Side-chain swaps in a nanobody against a Bacteroides glycosyltransferase

The target is a glycosyltransferase family 2 protein from Bacteroides: SPLISVIVPVYNAENYVAKTIDSVLDQTYRNFELILVDDGSEDQTKDILIKYASLHSRIKLICQSNQGQNRARETGANMAAGEYLFFLDADDLIKPLTLQALVDSSDNCRSDLVVSNIFL

The starting nanobody, numbered sequentially along its chain, is: QVQLVESGGGMVQPGGSLRLSCAASGFTFSDYDMSWVRRAPGKGPEWVSYISNDGDYPIYADSVKGRFTISRDNAKNTLYLQMNSLKPEDTALYYCARLPTSQYGDWTYWGQGTQVTVSS

The predicted pose of the binder on its target:
């Protein structure tokens, strides 16, 4: 079972980031790490992320000064240990079978790499 | 070998004070952000407080703000929680938690905990 690194760049997302995190924690595919990159949030976002990281061993939190969404993704990718990367926006939800479907697609297509998507 | 050993718990009357210590070994303590987490009887874990690796950014759960103070001594590899104005609802097993760092790709690690009981 390949490790999937789910990378979530986060900025000023206090109203929605918890639901996004929960949708990752609820995945049926369990071999994942969740990398949260706080890009210098000015609202309650960082406090929410710290709470989740303190309570869940699968969550890694990286904090940086605001440098933009692309730099935050790069920061997360540099820490990622997974065979596959999955980028998820802080305001998007994924269905419980999302990660399993990605792994199944990789196996069926004999792919060396499955490129994840950005969803609005 | 990573170890976190909590101490300083005990029985205290409402309004009393306790100081918890968490002795860290087997890793470079000053590289890691740290949290306190508690688990009350019959309940799931609850985040209590967090402090950044350099000690400059403490945050607290609303239920303990103004009563608890987190601190750390990086020269002694020790995390502290000063608990004042204790209430019966603070009764719990208190764990220190080492949060993962971007440098090492490791996981949140919890100690064994120290029991705090607040009752008349």
């Amino acid at each position: 079972s390949p490790l999937i690194s789910v990378i979530v760049p986060v900025y000023n997302a206090e109203n929605y980031v918890a639901k996004t995190i929960d949708s990752v924690l609820d995945q049926t595919y369990r071999n994942f790490e969740l990398i949260l990159v706080d890009d210098g949030s000015e609202d309650q976002t960082k406090d929410i992320l710290i709470k989740y990281a303190s309570l869940h061993s699968r969550i890694k939190l990286i904090c940086q000064s605001n440098q933009g969404q692309n730099r935050a993704r790069e920061t997360g990718a540099n820490m990622a240990a997974g065979e596959y990367l999955f980028f998820l926006d802080a305001d998007d939800l994924i269905k419980p079978l999302t990660l399993q479907a990605l792994v199944d697609s990789s196996d069926n297509c004999r792919s060396d790499l499955v490129v994840s998507n950005i969803f609005l | 070998q990573v170890q976190l050993v909590e101490s300083g718990g005990g029985m205290v009357q409402p309004g009393g004070s306790l100081r918890l210590s968490c002795a860290a070994s087997g890793f470079t303590f000053s590289d890691y952000d740290m949290s306190w987490v508690r688990r009350a009887p019959g309940k799931g874990p609850e985040w209590v407080s967090y402090i950044s690796n350099d000690g400059d950014y403490p945050i607290y759960a609303d239920s303990v703000k103004g009563r608890f103070t987190i601190s750390r001594d990086n020269a002694k590899n020790t995390l502290y929680l000063q608990m004042n104005s204790l209430k019966p609802e603070d009764t719990a097993l208190y764990y220190c938690a080492r949060l993962p760092t971007s440098q090492y790709g490791d996981w949140t690690y919890w100690g064994q905990g120290t029991q705090v009981t607040v009752s008349s």

All structures here are models, and every effect on binding is a computed estimate that has not been tested by experiment.

1. The first mutant makes two swaps in the binder's CDR2, Y to K at position 50 and Y to L at position 57. Y50 rests against target I50, while Y57 only grazes target D47. Predicted binding is much weaker, and the starting design stays. The mutant has no reliable modeled placement on the target. A charged lysine may be a poor partner for the nonpolar I50, but the effects of the two swaps cannot be separated.

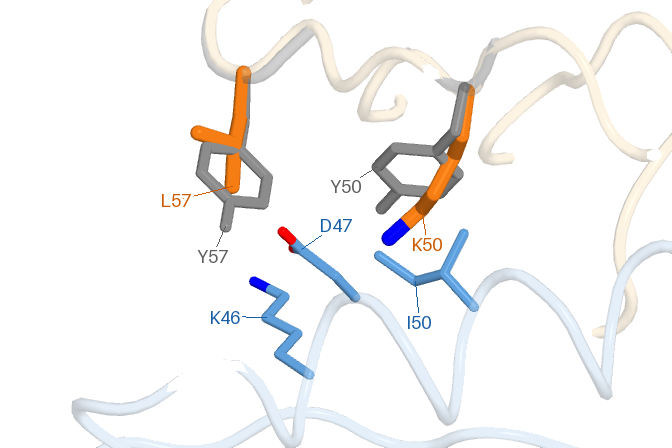
Y to K at position 50 and Y to L at position 57, laid onto the earlier design's pose, with old side chains gray, new ones orange and target K46, D47 and I50 blue. The close-ups each come from a single predicted structure, whose polar contacts are dashed; the discussion ignores those that don't recur across predictions.

2. In CDR3, S to P at position 102 replaces a serine that lies against target I62. Predicted binding is stronger, making this the best design so far. P102 touches both I62 and M79 of the target, although binder W110 loses its contact with target S57. Proline's nonpolar ring probably suits these two hydrophobic residues better than a hydroxyl does, and it may also stiffen the loop.

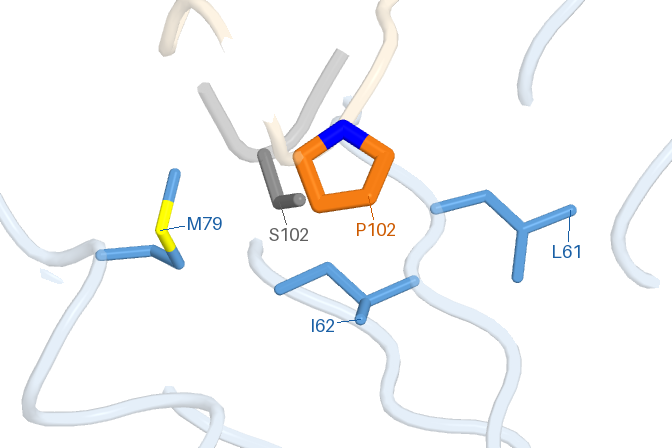
S to P at position 102, beside target L61, I62 and M79.

3. The swap L to F at position 99 alters a CDR3 residue that sits against A53 and S54 on a target helix. This mutant is predicted to bind more weakly, so L99 stays. F99 keeps both contacts and also reaches target I50 and L61. Touching more residues need not mean fitting better, and the rigid ring may be awkward in a space that suits leucine.

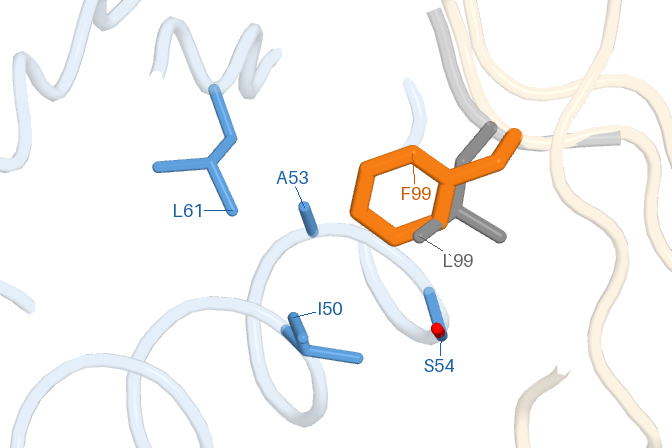
L to F at position 99, with target I50, A53, S54 and L61.

4. Next, L to Y at position 99 puts a hydroxyl-bearing ring where leucine meets target A53 and S54. The result is far weaker predicted binding, and the swap is dropped. No trustworthy arrangement of the complex emerges. Bulk is one plausible cause, along with the cost of taking a polar group away from water.

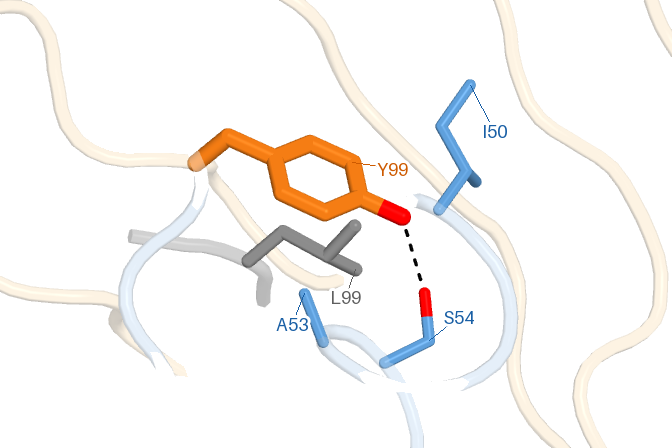
L to Y at position 99, near target I50, A53 and S54.

5. This mutant pairs L to V at position 99 with D to N at position 106, both in CDR3. L99 contacts target A53 and S54, and D106 just brushes target K60. Predicted binding becomes much weaker, and neither swap is kept. The binder's placement is too uncertain to read contacts from. Valine may be too short to fill leucine's space, though this mutant alone cannot show which swap is responsible.

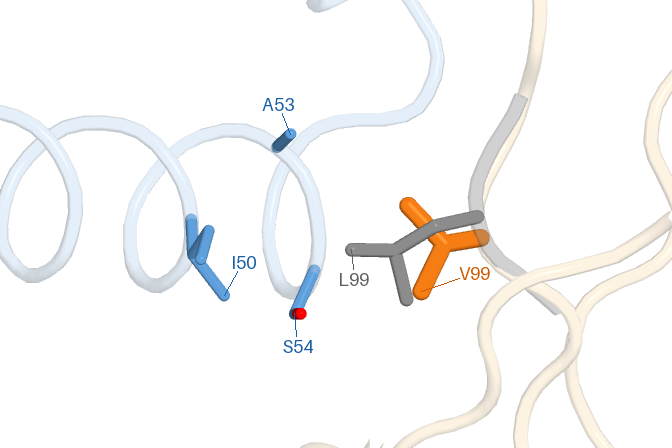
L to V at position 99, with target I50, A53 and S54.

6. With L to I at position 99, the side chain against target A53 and S54 keeps its size but branches closer to the backbone. The prediction is for weaker binding, so leucine remains. I99 makes only faint contact with those two residues. Because the isomers are similarly hydrophobic, shape is the likely difference.

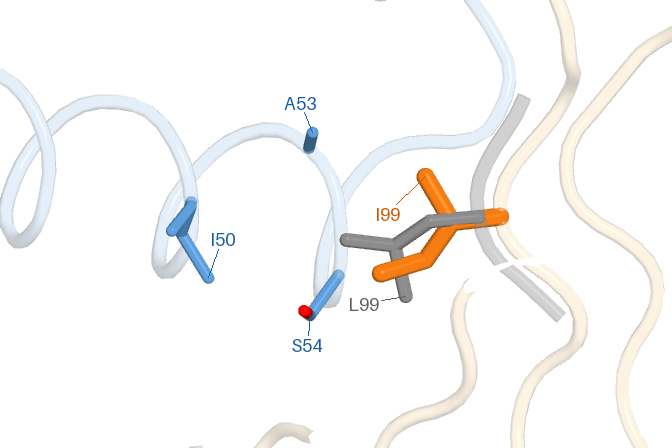
L to I at position 99, beside target I50, A53 and S54.

7. One residue along CDR3, P to A at position 100 removes a ring that leans on target K60. Binding is predicted to be stronger, and A100 joins P102 in the best design so far. The alanine only skims target I59 and K60, while binder W110 regains its contact with target S57. Alanine's own contacts hardly explain the gain. A small residue without proline's backbone constraint may let the loop settle more comfortably.

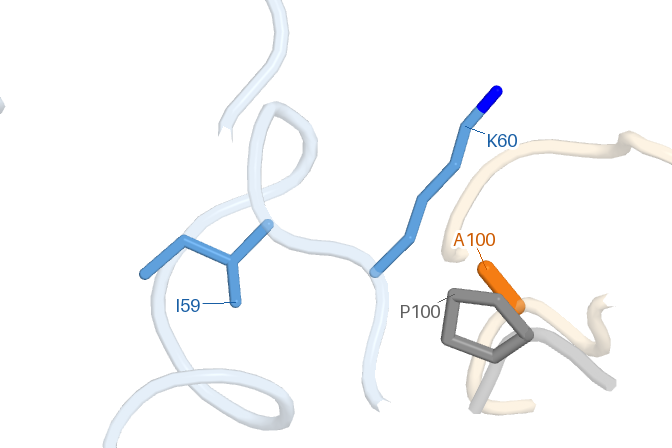
P to A at position 100, with target I59 and K60.

8. Back in CDR2, Y to N at position 50 exchanges the ring lying on target I50 for a short polar amide. Predicted binding is far weaker, and Y50 is retained. The mutant cannot be placed on the target with confidence. This single swap shows that the position matters in the models, probably because a broad aromatic face covers I50 in a way that neither asparagine nor lysine can.

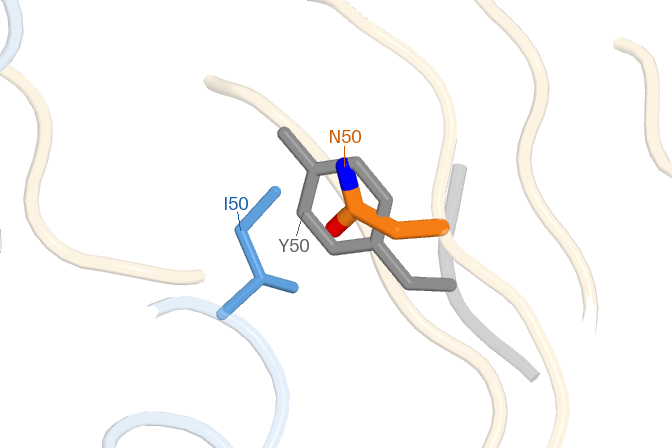
Y to N at binder position 50, next to target I50.

9. The swap L to Y at position 99 returns, now with alanine next door at position 100. The leucine it replaces still touches target A53 and S54. Much weaker binding is again predicted, and the best design so far is unchanged. There is no dependable model of the contacts, but the result suggests that the neighboring proline was not the sole obstacle for tyrosine.

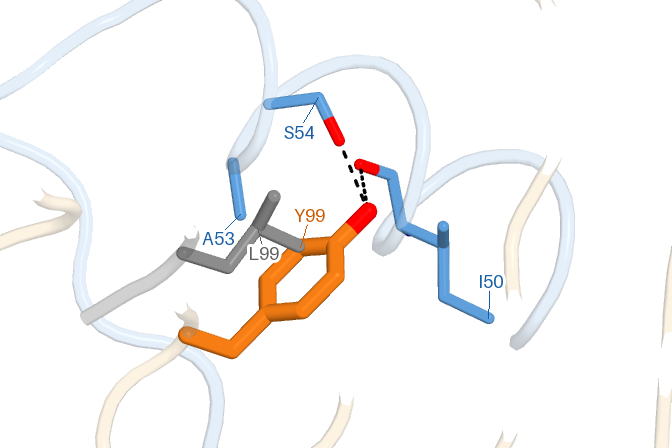
L to Y at position 99, shown with target I50, A53 and S54.

10. A long, positively charged side chain takes over the spot against target A53 and S54 in L to R at position 99. Predicted binding comes out far weaker, so L99 stays. How this mutant would sit is unresolved. Arginine may be both too long for the space and costly to bury near the target's nonpolar I50, A53 and L61.

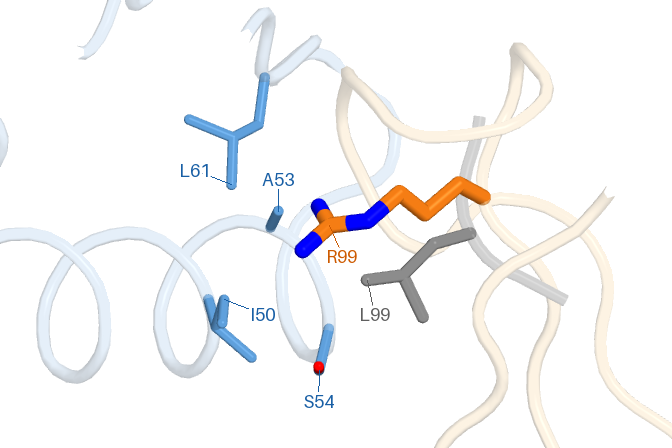
L to R at position 99, laid onto the earlier design's pose, with target I50, A53, S54 and L61.

11. Made alone, D to N at position 106 removes the negative charge from a residue in glancing contact with target K60. Predicted binding is about the same, and D106 is kept. N106 forms a backbone hydrogen bond with K60, a kind of bond that need not depend on side-chain charge. This points to valine as the likelier cause of the loss in mutant 5, although position 100 has changed since then.

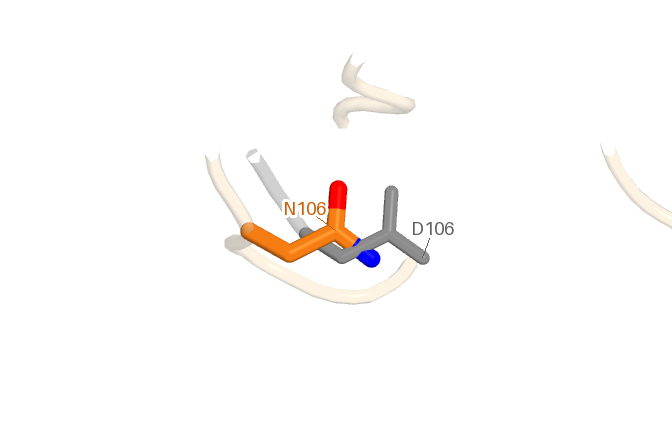
D to N at position 106, with no target residue close enough to draw.

12. The swap P to F at position 102 places an aromatic ring where proline touches target I62 and M79. Here predicted binding is weaker, and proline stays. F102 keeps those partners and adds target I35 and K60, while binder W110 picks up target H56. The wider contacts do not explain the loss. Since proline outperforms both serine and phenylalanine, its compact nonpolar shape or its restraint on the backbone may be what counts.

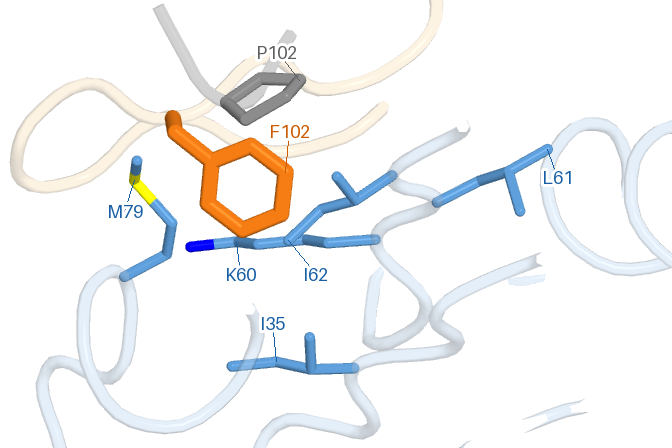
P to F at position 102, among target I35, K60, L61, I62 and M79.

13. In A to I at position 100, a larger, branched side chain replaces the methyl group that lightly touches target I59 and K60. The mutant is predicted to bind much more weakly and is set aside. Modeling gives it no convincing position on the target. With alanine ahead of both proline and isoleucine, this part of the loop seems to need a small residue.

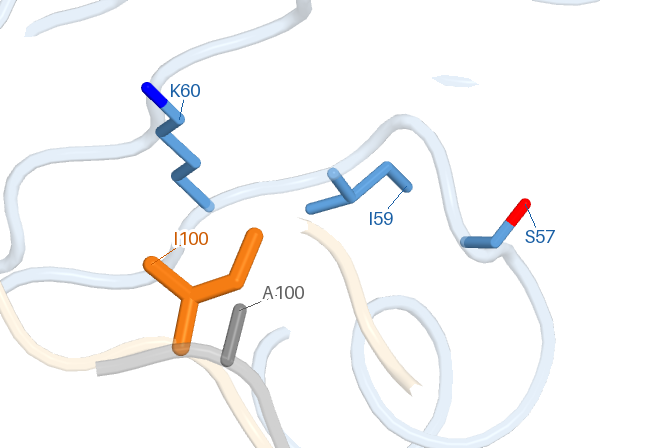
A to I at position 100, near target S57, I59 and K60.

14. Two swaps come together, Y to F at position 57 and L to I at position 99. In the best design so far, Y57 lies against target K46 and hydrogen bonds to target D47, while L99 meets A53 and S54. Predicted binding is weaker, and both swaps are discarded. Lacking the hydroxyl, F57 loses the hydrogen bond and scarcely reaches K46. I99 keeps leucine's partners, but binder I59 loses contact with target I50. Isoleucine at 99 is already unfavorable alone in mutant 6, so the cost of removing the hydroxyl remains uncertain.

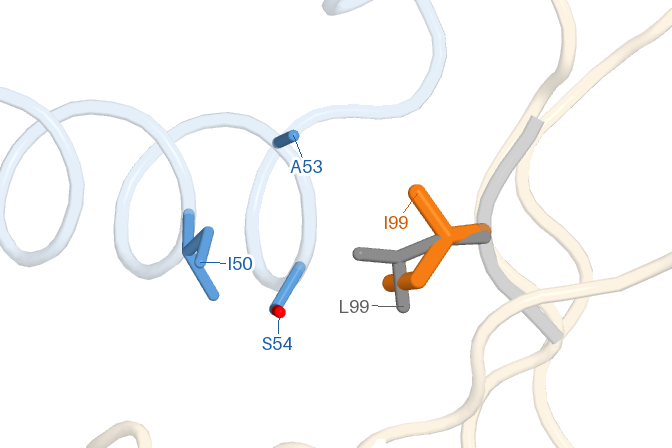
L to I at position 99, with target I50, A53 and S54.

15. This mutant combines P to K at position 58 in CDR2 with T to N at position 101 in CDR3. Neither old residue has a consistent contact with the target. Stronger binding is predicted, and both swaps enter the best design so far. K58 and N101 make no lasting contact either, so the contacts do not explain the gain. An indirect effect on loop shape is possible, and neither swap can be credited alone.

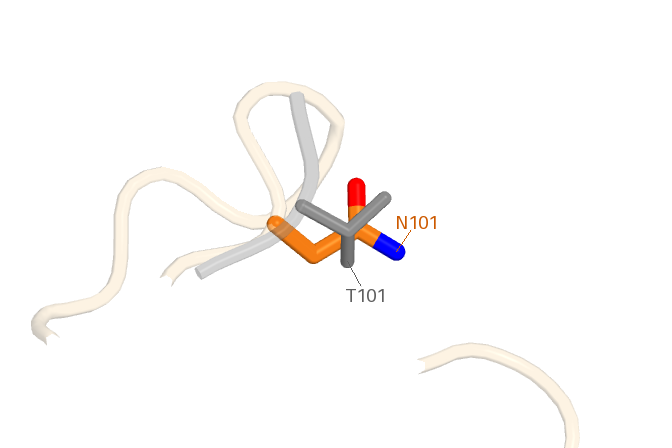
T to N at position 101, with no target residue near enough to be shown.

16. In CDR1, S to N at position 35 enlarges a residue that hydrogen bonds to target S54. Predicted binding is much weaker, so serine remains. N35 still bonds to S54 and also presses against it, but contacts vanish elsewhere. Binder L99 leaves target S54, W107 leaves target E33, and T108 loses its hydrogen bond to the backbone of target A53. The larger amide probably nudges the two surfaces out of register.

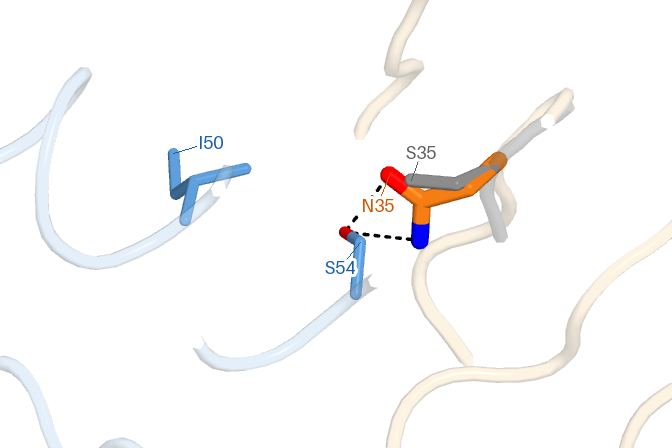
S to N at position 35, beside target I50 and S54.

17. The swap G to Q at position 105 adds a side chain to a CDR3 residue in marginal contact with target K60. Predicted binding is essentially unchanged, and glycine stays. Q105 hydrogen bonds to the backbone of target A80 and rests on target A81. These gains may be offset by the cost of holding a flexible polar side chain still.

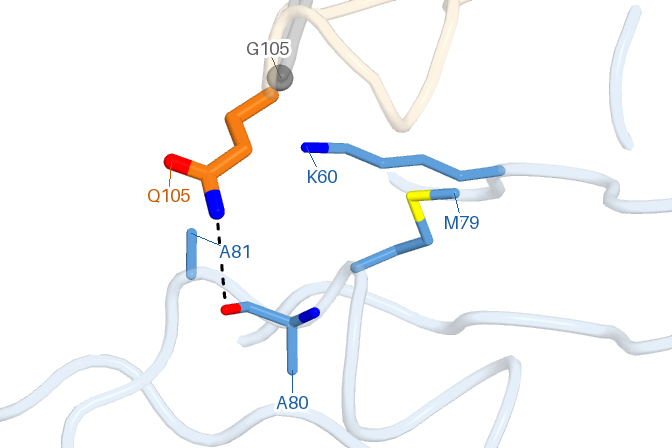
G to Q at position 105, with target K60, M79, A80 and A81.

18. With K58 and N101 in place, L to Y at position 99 again replaces the leucine against target A53 and S54. Predicted binding is weaker, and L99 is kept. This time the contacts can be read: Y99 touches target I50, A53 and S54 and hydrogen bonds to the backbone of I50. Meanwhile, binder S35 loses its hydrogen bond to S54, which suggests that the ring fits only at a neighbor's expense.

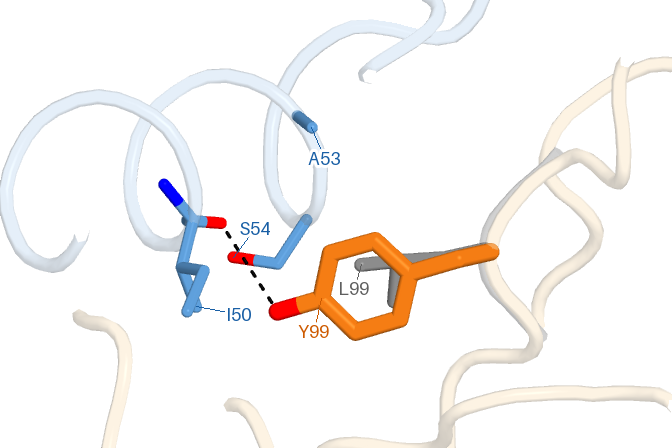
L to Y at position 99, alongside target I50, A53 and S54.

The best design overall is mutant 15: QVQLVESGGGMVQPGGSLRLSCAASGFTFSDYDMSWVRRAPGKGPEWVSYISNDGDYKIYADSVKGRFTISRDNAKNTLYLQMNSLKPEDTALYYCARLANPQYGDWTYWGQGTQVTVSS

It carries P to K at position 58, P to A at position 100, T to N at position 101 and S to P at position 102. Its predicted binding is much stronger than that of the starting design, and its interface is modeled with confidence.

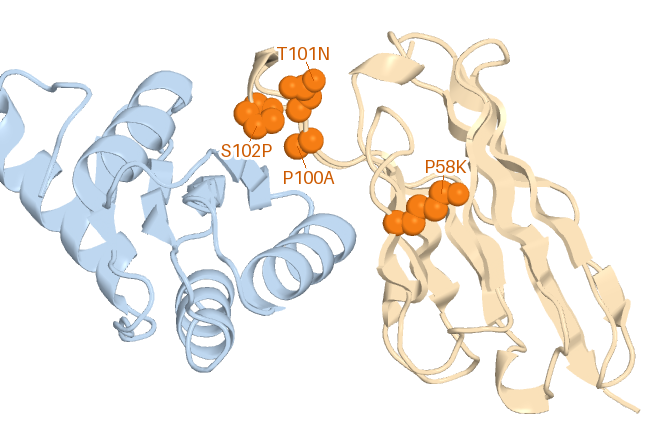
The whole final complex, with the target pale blue, the binder pale orange and the side chains that differ from the start as orange spheres.

The predictions favor a binder that fits closely around the target helix running from K46 to L55. On the binder, that means an aromatic Y50 against target I50, leucine at 99 against A53 and S54, and a small serine at 35 to hydrogen bond with S54. Binder Y57 and I59 meet target D47 and I50, and framework residues V37, W47 and W110 cover target L55. Binder T108 and W110 hydrogen bond to the helix backbone, while W107 spans target E33, S57, R58 and K60. Of these supporting residues, only Y57 is ever swapped, and never alone, so their importance is inferred from contacts.

In CDR3, the models prefer a small alanine at 100 and a compact proline at 102 against target I62 and M79. They tolerate glutamine at 105 and asparagine at 106 without benefit, and favor K58 and N101 as a pair. They argue against a short polar residue at 50, extra bulk at 35, 100 or 102, and aromatic, charged or differently branched residues at 99. On this target, added contacts often accompany weaker predicted binding, so the predictions favor side chains that fit their space and leave neighboring contacts intact.